The target is a dinitrogenase iron-molybdenum cofactor biosynthesis domain-containing protein from a Bacteroidales bacterium.

Target sequence: MKVALFIKKNELTVLHEEKARVVVFDIKEDKVVGVENVFLENKNNDSIANWLKQNSIKQIYLSQIDIQTYQKLNSKGIKVKTLESIENDKLFKSLALIIT

Starting minibinder: MSAEEVALDFLKNVAKAAKKDGTKASIYALIGYATLANIVPKKNNKEEEEEEEEEGRRTRRVKFTEEDREEIEKIFRKGLKKVFNN

This is the structural model for those sequences.
Amino acid sequence: MKVALFIKKNELTVLHEEKARVVVFDIKEDKVVGVENVFLENKNNDSIANWLKQNSIKQIYLSQIDIQTYQKLNSKGIKVKTLESIENDKLFKSLALIIT
Amino acid sequence: MSAEEVALDFLKNVAKAAKKDGTKASIYALIGYATLANIVPKKNNKEEEEEEEEEGRRTRRVKFTEEDREEIEKIFRKGLKKVFNN
């Protein structure tokens, strides 16, 4: 399964942040089997959502998100976690434990 | 900068954050891991990096082997031990 963090200046950022670093972890059987560093220059939400789906990314981590964009990503089968909910996210905690 | 120095730098930030913001600490650790994943395969003389330009996107993908994963994990654990035990 693939999950992605949207990063700017070593912090989570928003979906359409210019020059954001997107770090994609490929996780299989509780192991990190791949890492991708992607620099997305296309900034509209529809293009980013399509890219996420094309790359089979199931969950993303952002600082915040508007409700309309959240609902659009959920309708495409993409889970979104923000800073408000990430502390209770079991997948995020599991990923952090795997790499330590 | 060596892989060990990169890991140590990120793990010092993890240690600073861990007492007050566990989420920030975890984010630093994940970013450090992703940064090592760009270094360790290249250090092992593996040219498996792929760059793709498509629809204004620039993607840098790094494949890594089980040996690369094990080395990354060893570097992280060694740095973690040094930061929290020394």
């Amino acid at each position: 399964m693939k999950v992605a963090l949207f990063i700017k200046k070593n912090e989570l950022t928003v979906l359409h942040e210019e020059k954001a670093r997107v770090v994609v972890f490929d996780i299989k059987e509780d192991k990190v089997v791949g890492v991708e560093n992607v620099f997305l220059e296309n900034k509209n939400n529809d293009s980013i959502a399509n890219w996420l789906k094309q790359n089979s990314i199931k969950q993303i981590y952002l600082s915040q998100i508007d409700i309309q964009t959240y609902q659009k990503l959920n309708s495409k089968g993409i889970k979104v976690k923000t800073l408000e909910s990430i502390e209770n996210d079991k997948l995020f905690k599991s990923l952090a434990l795997i790499i330590t | 900068m060596s892989a060990e120095e990169v890991a140590l730098d990120f793990l010092k930030n993890v240690a600073k954050a861990a007492k007050k913001d566990g989420t920030k600490a975890s984010i630093y650790a994940l970013i450090g891991y992703a940064t090592l994943a760009n270094i360790v395969p290249k250090k092992n003389n593996k040219e498996e990096e792929e760059e793709e330009e498509e629809e204004g996107r620039r993607t840098r993908r790094v494949k890594f082997t089980e040996e690369d994963r094990e080395e990354i994990e060893k570097i992280f654990r060694k740095g973690l031990k040094k930061v929290f035990n020394n």

Every structure and binding outcome here was predicted by computer, and none was measured.

The first candidate made I31->V and R61->A in the starting binder, which served as the template. I31 lay against the target's I7 and N10, and R61 formed a salt bridge with its E36. The pair left predicted binding about as it was, so the template stayed. V31 still reached I7 and the binder's F10 picked up N10, while A61 only grazed E36, suggesting that the salt bridge was dispensable.

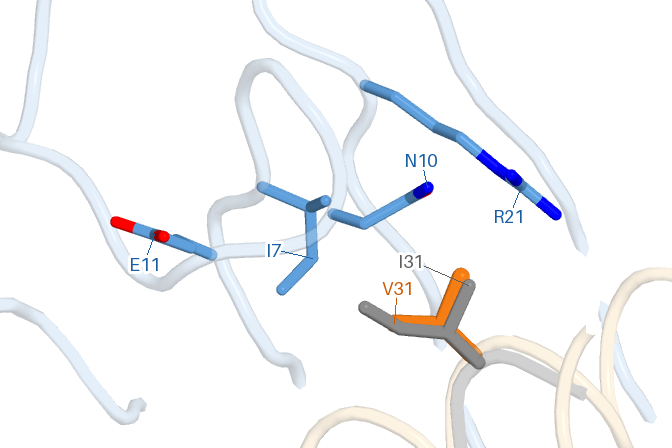
I31->V, with the old side chain in gray, the new one in orange and the target's I7, N10, E11 and R21 in blue. These views use one predicted model apiece and draw its polar contacts as dashes; the description keeps to bonds found in a majority of the models.

Next came L30->I and E66->F. L30 nestled among the target's L5, F25, F92, L95 and I99, and E66 paired with its K31. Predicted affinity fell below the template's. The complex could not be modelled reliably, but isoleucine's branch near the backbone may have suited that hydrophobic pocket poorly, or the lost charge pair may have mattered.

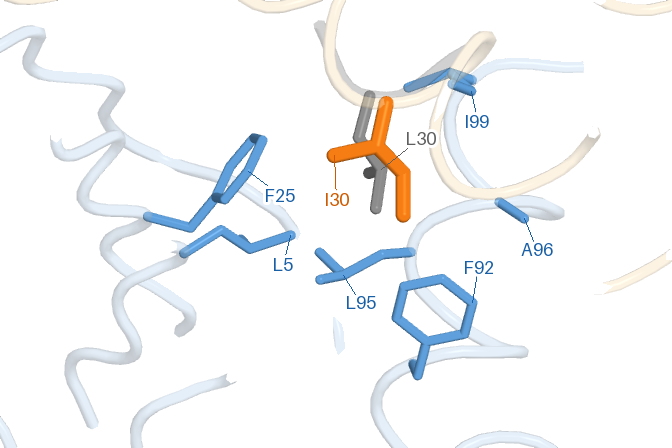
L30->I beside the target's L5, F25, F92, L95 and I99.

Another candidate combined I27->L and Y33->V. I27 touched the target's L12 and F92, and Y33 covered its V32, V35 and I99. Bearing these substitutions, the binder was predicted to bind less strongly. L27 kept its partners and added E11, whereas V33 touched F25 and I99 but gave up both valines. The smaller side chain at 33 may have left too much hydrophobic surface uncovered.

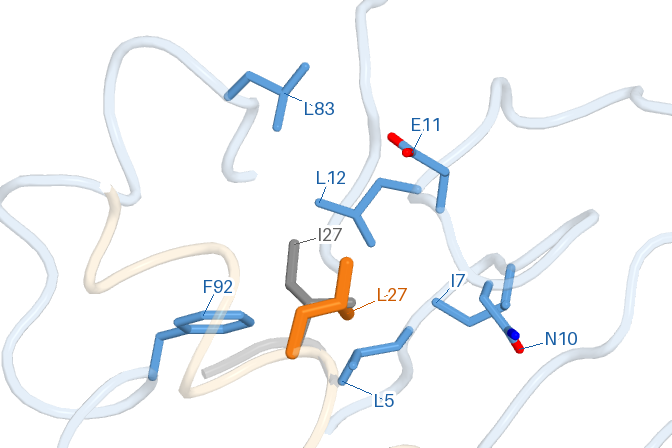
I27->L near the target's E11, L12 and F92.

F10->E and R69->Y followed. F10 only brushed the target's N10, and R69 sat against its K31, positive charge beside positive charge. This was likely a far poorer binder than the template. No trustworthy arrangement emerged, and the old contacts did not explain the drop.

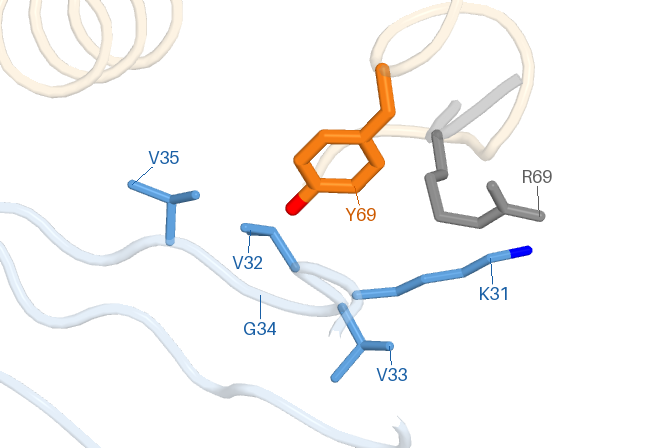
R69->Y alongside the target's K31 through V35.

F76->W changed a residue in the binder's third helix that rested on the target's I99. On this prediction, binding became stronger, and the candidate became the template. W76 kept that contact and added a hydrogen bond to the I99 backbone. Tryptophan has a ring NH to donate, which phenylalanine lacks, and this probably accounted for the gain.

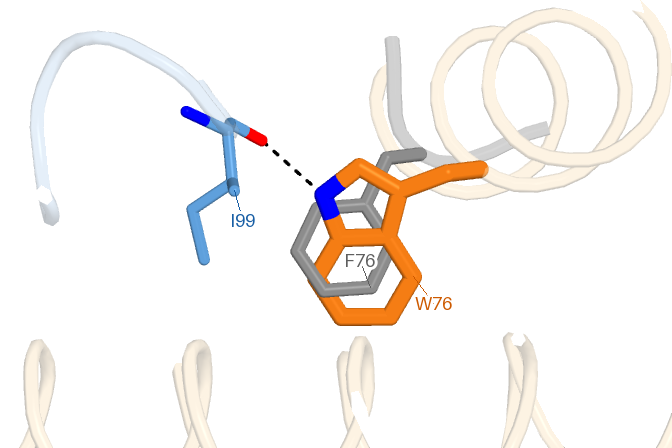
F76->W next to the target's I99.

R57->E reversed a charge on the binder's second strand, where the arginine leaned on the target's L40 and W51. Following this substitution, the binder was expected to hold about as tightly as the template, which was kept. E57 only skimmed L40 and N42, so neither arginine's charge nor its packing seemed to have contributed much.

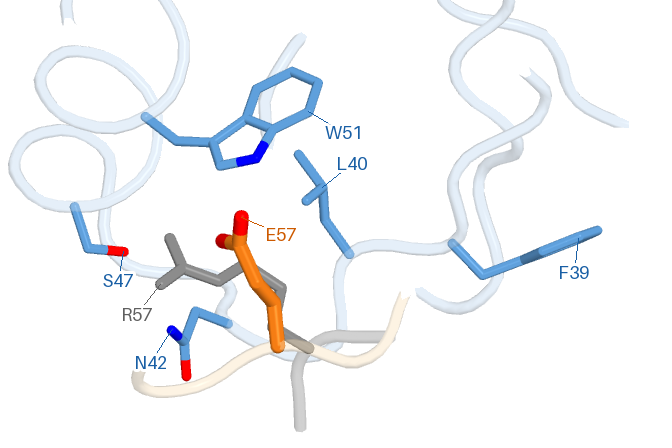
R57->E near the target's L40, N42 and W51.

Y33->Q was then paired with R57->Q. In the template, Y33 touched the target's V32 and I99, and R57 its L40 and W51. Together they greatly weakened predicted binding. Q57 preserved the arginine's contacts, but Q33 turned to the backbone of the target's L97 and I98, and the binder's L30 lost touch with I99 as W76 lost its hydrogen bond. Since position 57 had tolerated glutamate, removing the ring at 33 was the likelier cause.

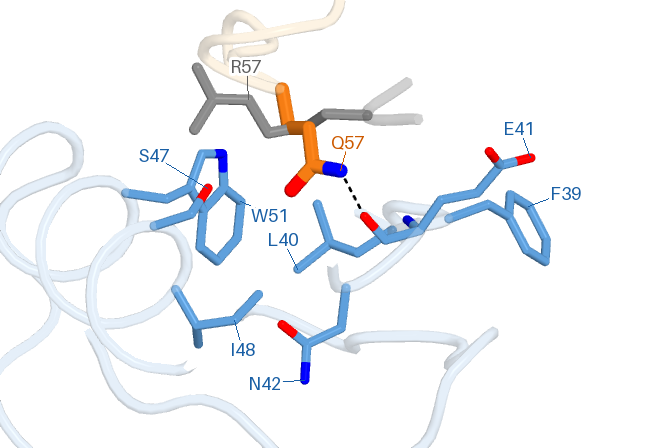
R57->Q near the target's L40 and W51.

The next candidate carried T23->I and R60->T. T23 made glancing contact with the target's I86, E87 and F92, as R60 did with its E36 and N37. Computed affinity was roughly retained, and the template stood. I23 settled against I86 and E87, while T60 hardly met N37. Extra packing at this edge apparently offered little.

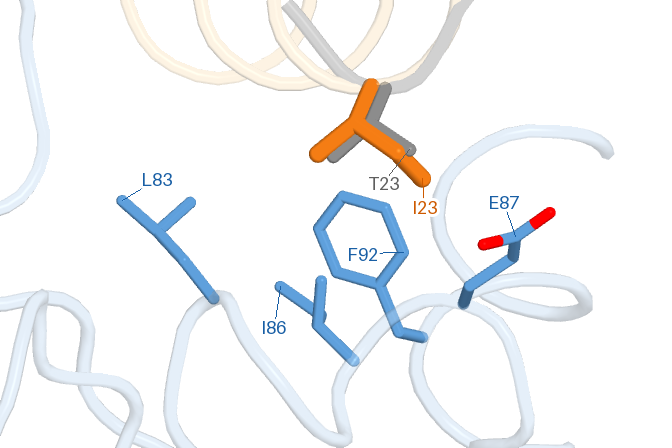
T23->I beside the target's I86, E87 and F92.

N38->I and F64->L came together. N38 scarcely reached the target's N37, and F64 spread along its V32, V33, G34 and V35. With both substitutions, the binder was predicted to bind far more strongly, and it took over as the template. I38 pressed against N37, L64 touched only V35, and the binder's Y33 traded V32 for F25 and V35. A more hydrophobic residue at 38 and a smaller one at 64 may have let the second helix seat better, though neither could be credited alone.

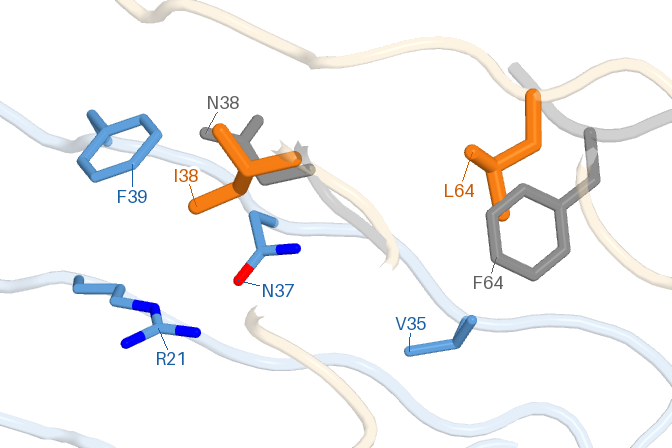
F64->L and N38->I near the target's R21, V35, N37 and F39, with the old binder laid onto the new pose.

I38->D and L64->F revisited those positions, where I38 met the target's N37 and L64 its V35. The result was likely a poorer binder than the template. D38 drew back from N37, and F64 again stretched over V33, G34 and V35. The binder's Y33 lost F25, and its R60 lost a backbone hydrogen bond to F39. This supported the value of the I38 and L64 pair without separating their roles.

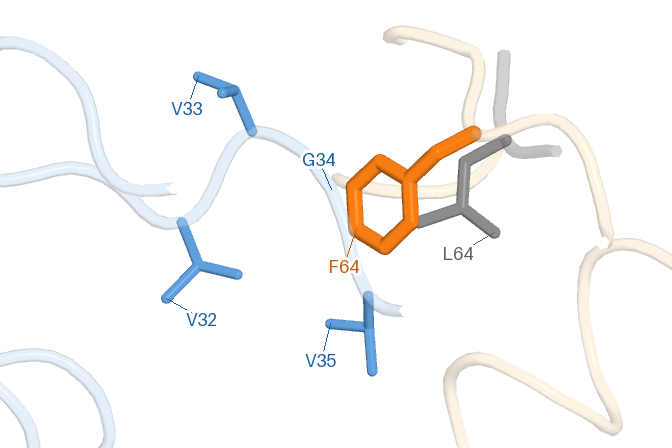
L64->F along the target's V32 through V35, with the old binder laid onto the new pose.

L30->P replaced the second-helix leucine that filled the pocket formed by the target's L5, F25, F92, L95 and I99. On this prediction, binding would be far weaker. The model found no dependable placement for the binder. Proline lacks the backbone NH that a helix needs and has little reach, so it probably both distorted the helix and vacated the pocket.

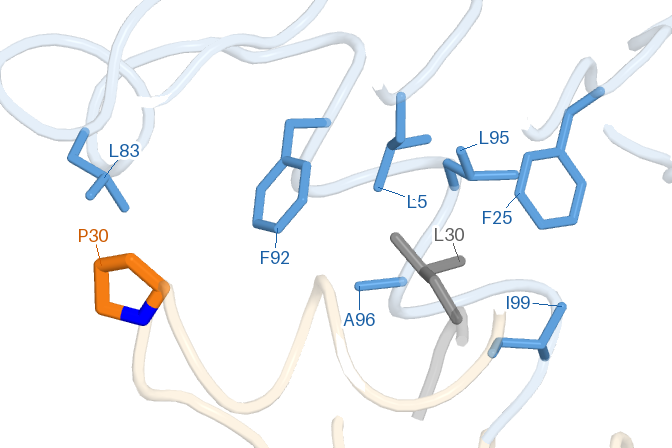
L30->P among the target's L5, F25, F92, L95 and I99, with the variant laid onto the earlier design's pose.

A34->I was tried with R60->Q. A34 sat against the target's V23 and made a backbone hydrogen bond to its N37, while R60 lay on F39 and bonded to it backbone to backbone. Following these changes, the binder was expected to hold far less tightly. Its position was too uncertain to read contacts from. Glutamine could still make the backbone bond, so crowding by isoleucine in alanine's small space seemed the more plausible cause.

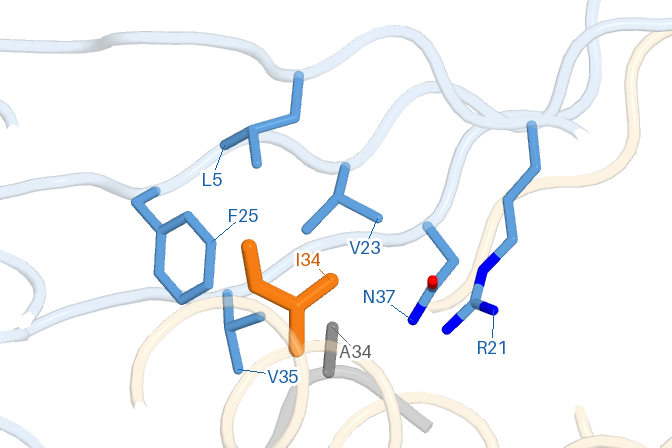
A34->I near the target's V23, F25, V35 and N37, with the variant laid onto the earlier design's pose.

K24->Q and R57->I came next. K24 had no consistent partner on the target, and R57 by now touched and hydrogen-bonded to the target's S47. The pair strengthened predicted binding and was carried forward as the template. Q24 also made no lasting contact, but I57 tucked in among L40, N42, S47, I48 and W51, and the binder's T59 gained V38 and W51. A compact hydrophobic side chain probably suited this largely nonpolar patch, although I57 was never tested alone.

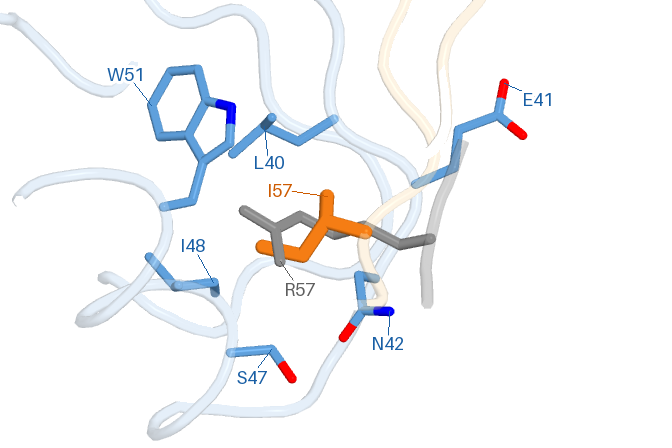
R57->I among the target's L40, N42, S47, I48 and W51.

A further candidate joined A29->Y with E73->K. A29 lightly touched the target's I99 and T100, and E73 had no regular contact. Predicted affinity dropped sharply against the template. K73 only grazed I99, while Y29 lay on A96 and I99 and hydrogen-bonded to T100. The binder's W76 and R77, however, lost their hydrogen bonds to the backbone of I99 and I98. The tyrosine may have wedged the target's tail away from the third helix.

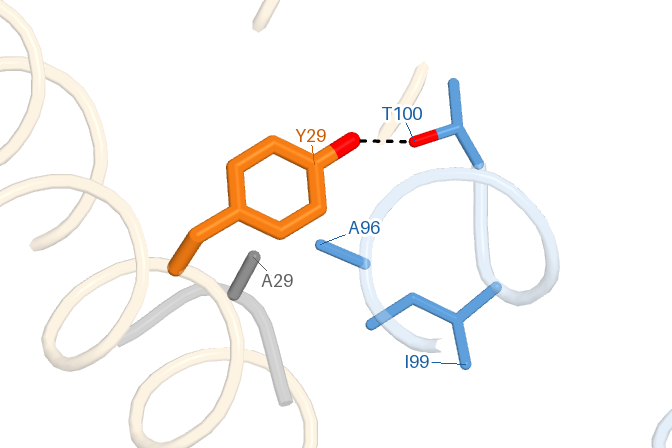
A29->Y beside the target's A96, I99 and T100.

F10->Y was combined with R60->T. F10 rested on the target's N10, and R60 had its side-chain contact and backbone bond with F39. Bearing both, the binder had about the same modelled strength, and the template remained. Y10 added a hydrogen bond to N10, and T60 kept the backbone bond while losing the side-chain contact. Unless these effects cancelled, position 60 seemed to serve mainly through its backbone.

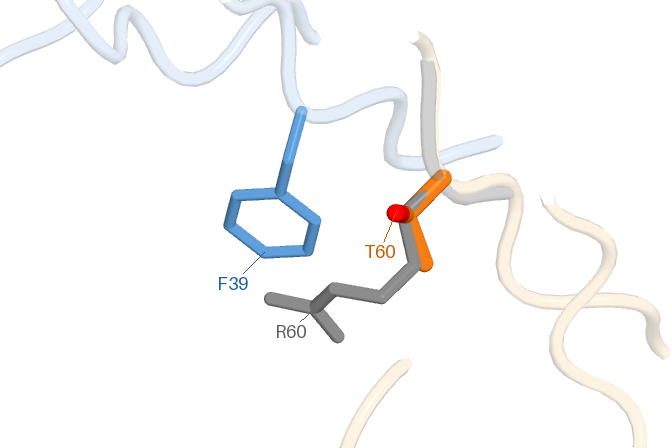
R60->T next to the target's F39.

A29->Y then appeared with W76->F. A29 was in slight contact with the target's I99 and T100, and W76 bonded to the I99 backbone. This candidate was likely a much poorer binder than the template. Y29 pushed against A96, I99 and T100, F76 had no stable contact, and the binder's R77 again lost I98. Undoing the helpful tryptophan probably contributed, but the large drop in both Y29 candidates also pointed to crowding at 29.

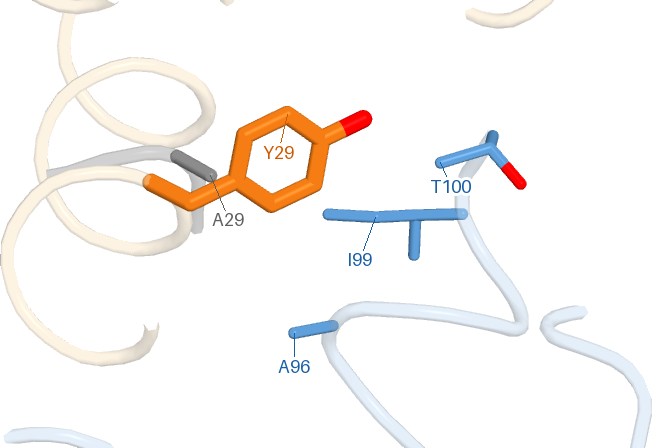
A29->Y against the target's A96, I99 and T100.

S26->D altered a second-helix serine lying against the target's F92. On this prediction, binding became weaker. D26 touched F92 and A96, while the binder's I27 slipped off L12 and its I31 left I7 and N10. A charged carboxylate was probably unwelcome beside these nonpolar residues and nudged the helix out of place.

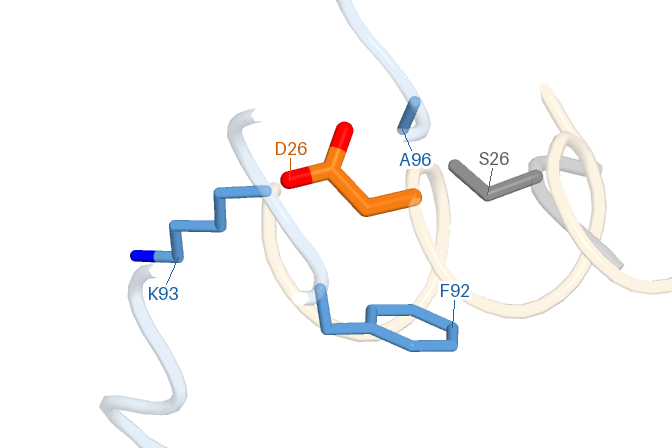
S26->D near the target's F92, K93 and A96.

The best design overall carried K24->Q, N38->I, R57->I, F64->L and F76->W. It had a confidently modelled interface and was predicted to bind far better than the starting binder.

Final sequence: MSAEEVALDFLKNVAKAAKKDGTQASIYALIGYATLAIIVPKKNNKEEEEEEEEEGIRTRRVKLTEEDREEIEKIWRKGLKKVFNN

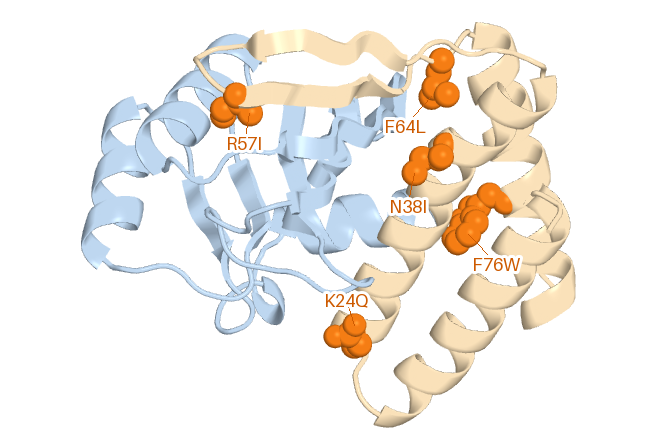
The final complex, with the target in pale blue, the binder in pale orange and side chains that differ from the start as orange spheres.

For this target, the predictions favored a helix that laid hydrophobic side chains across its nonpolar face. The binder's L30 sat at the center, in the pocket of L5, F25, F92, L95 and I99. It was flanked by I27 on the target's L12 and F92, and by the ring of Y33 over F25, V35 and I99. Binder positions 26, 29 and 34 appeared best kept small and uncharged. Isoleucine at 38, against the target's N37 and F39, was favored together with leucine at 64, against V35.

The predictions also favored a binder strand paired with the target's N37, F39 and E41 through backbone hydrogen bonds, with isoleucine at 57 in the patch around L40, I48 and W51. The arginines at 60 and 61 looked replaceable. At the target's tail, tryptophan at 76 supplied a useful hydrogen bond to the I99 backbone, with R77 bonding nearby.

The changes to avoid were proline at 30 and aspartate at 26, and probably also bulk at 29 or 34 and loss of the ring at 33. New contacts were of little use in these models when they displaced the ones already holding the binder in place.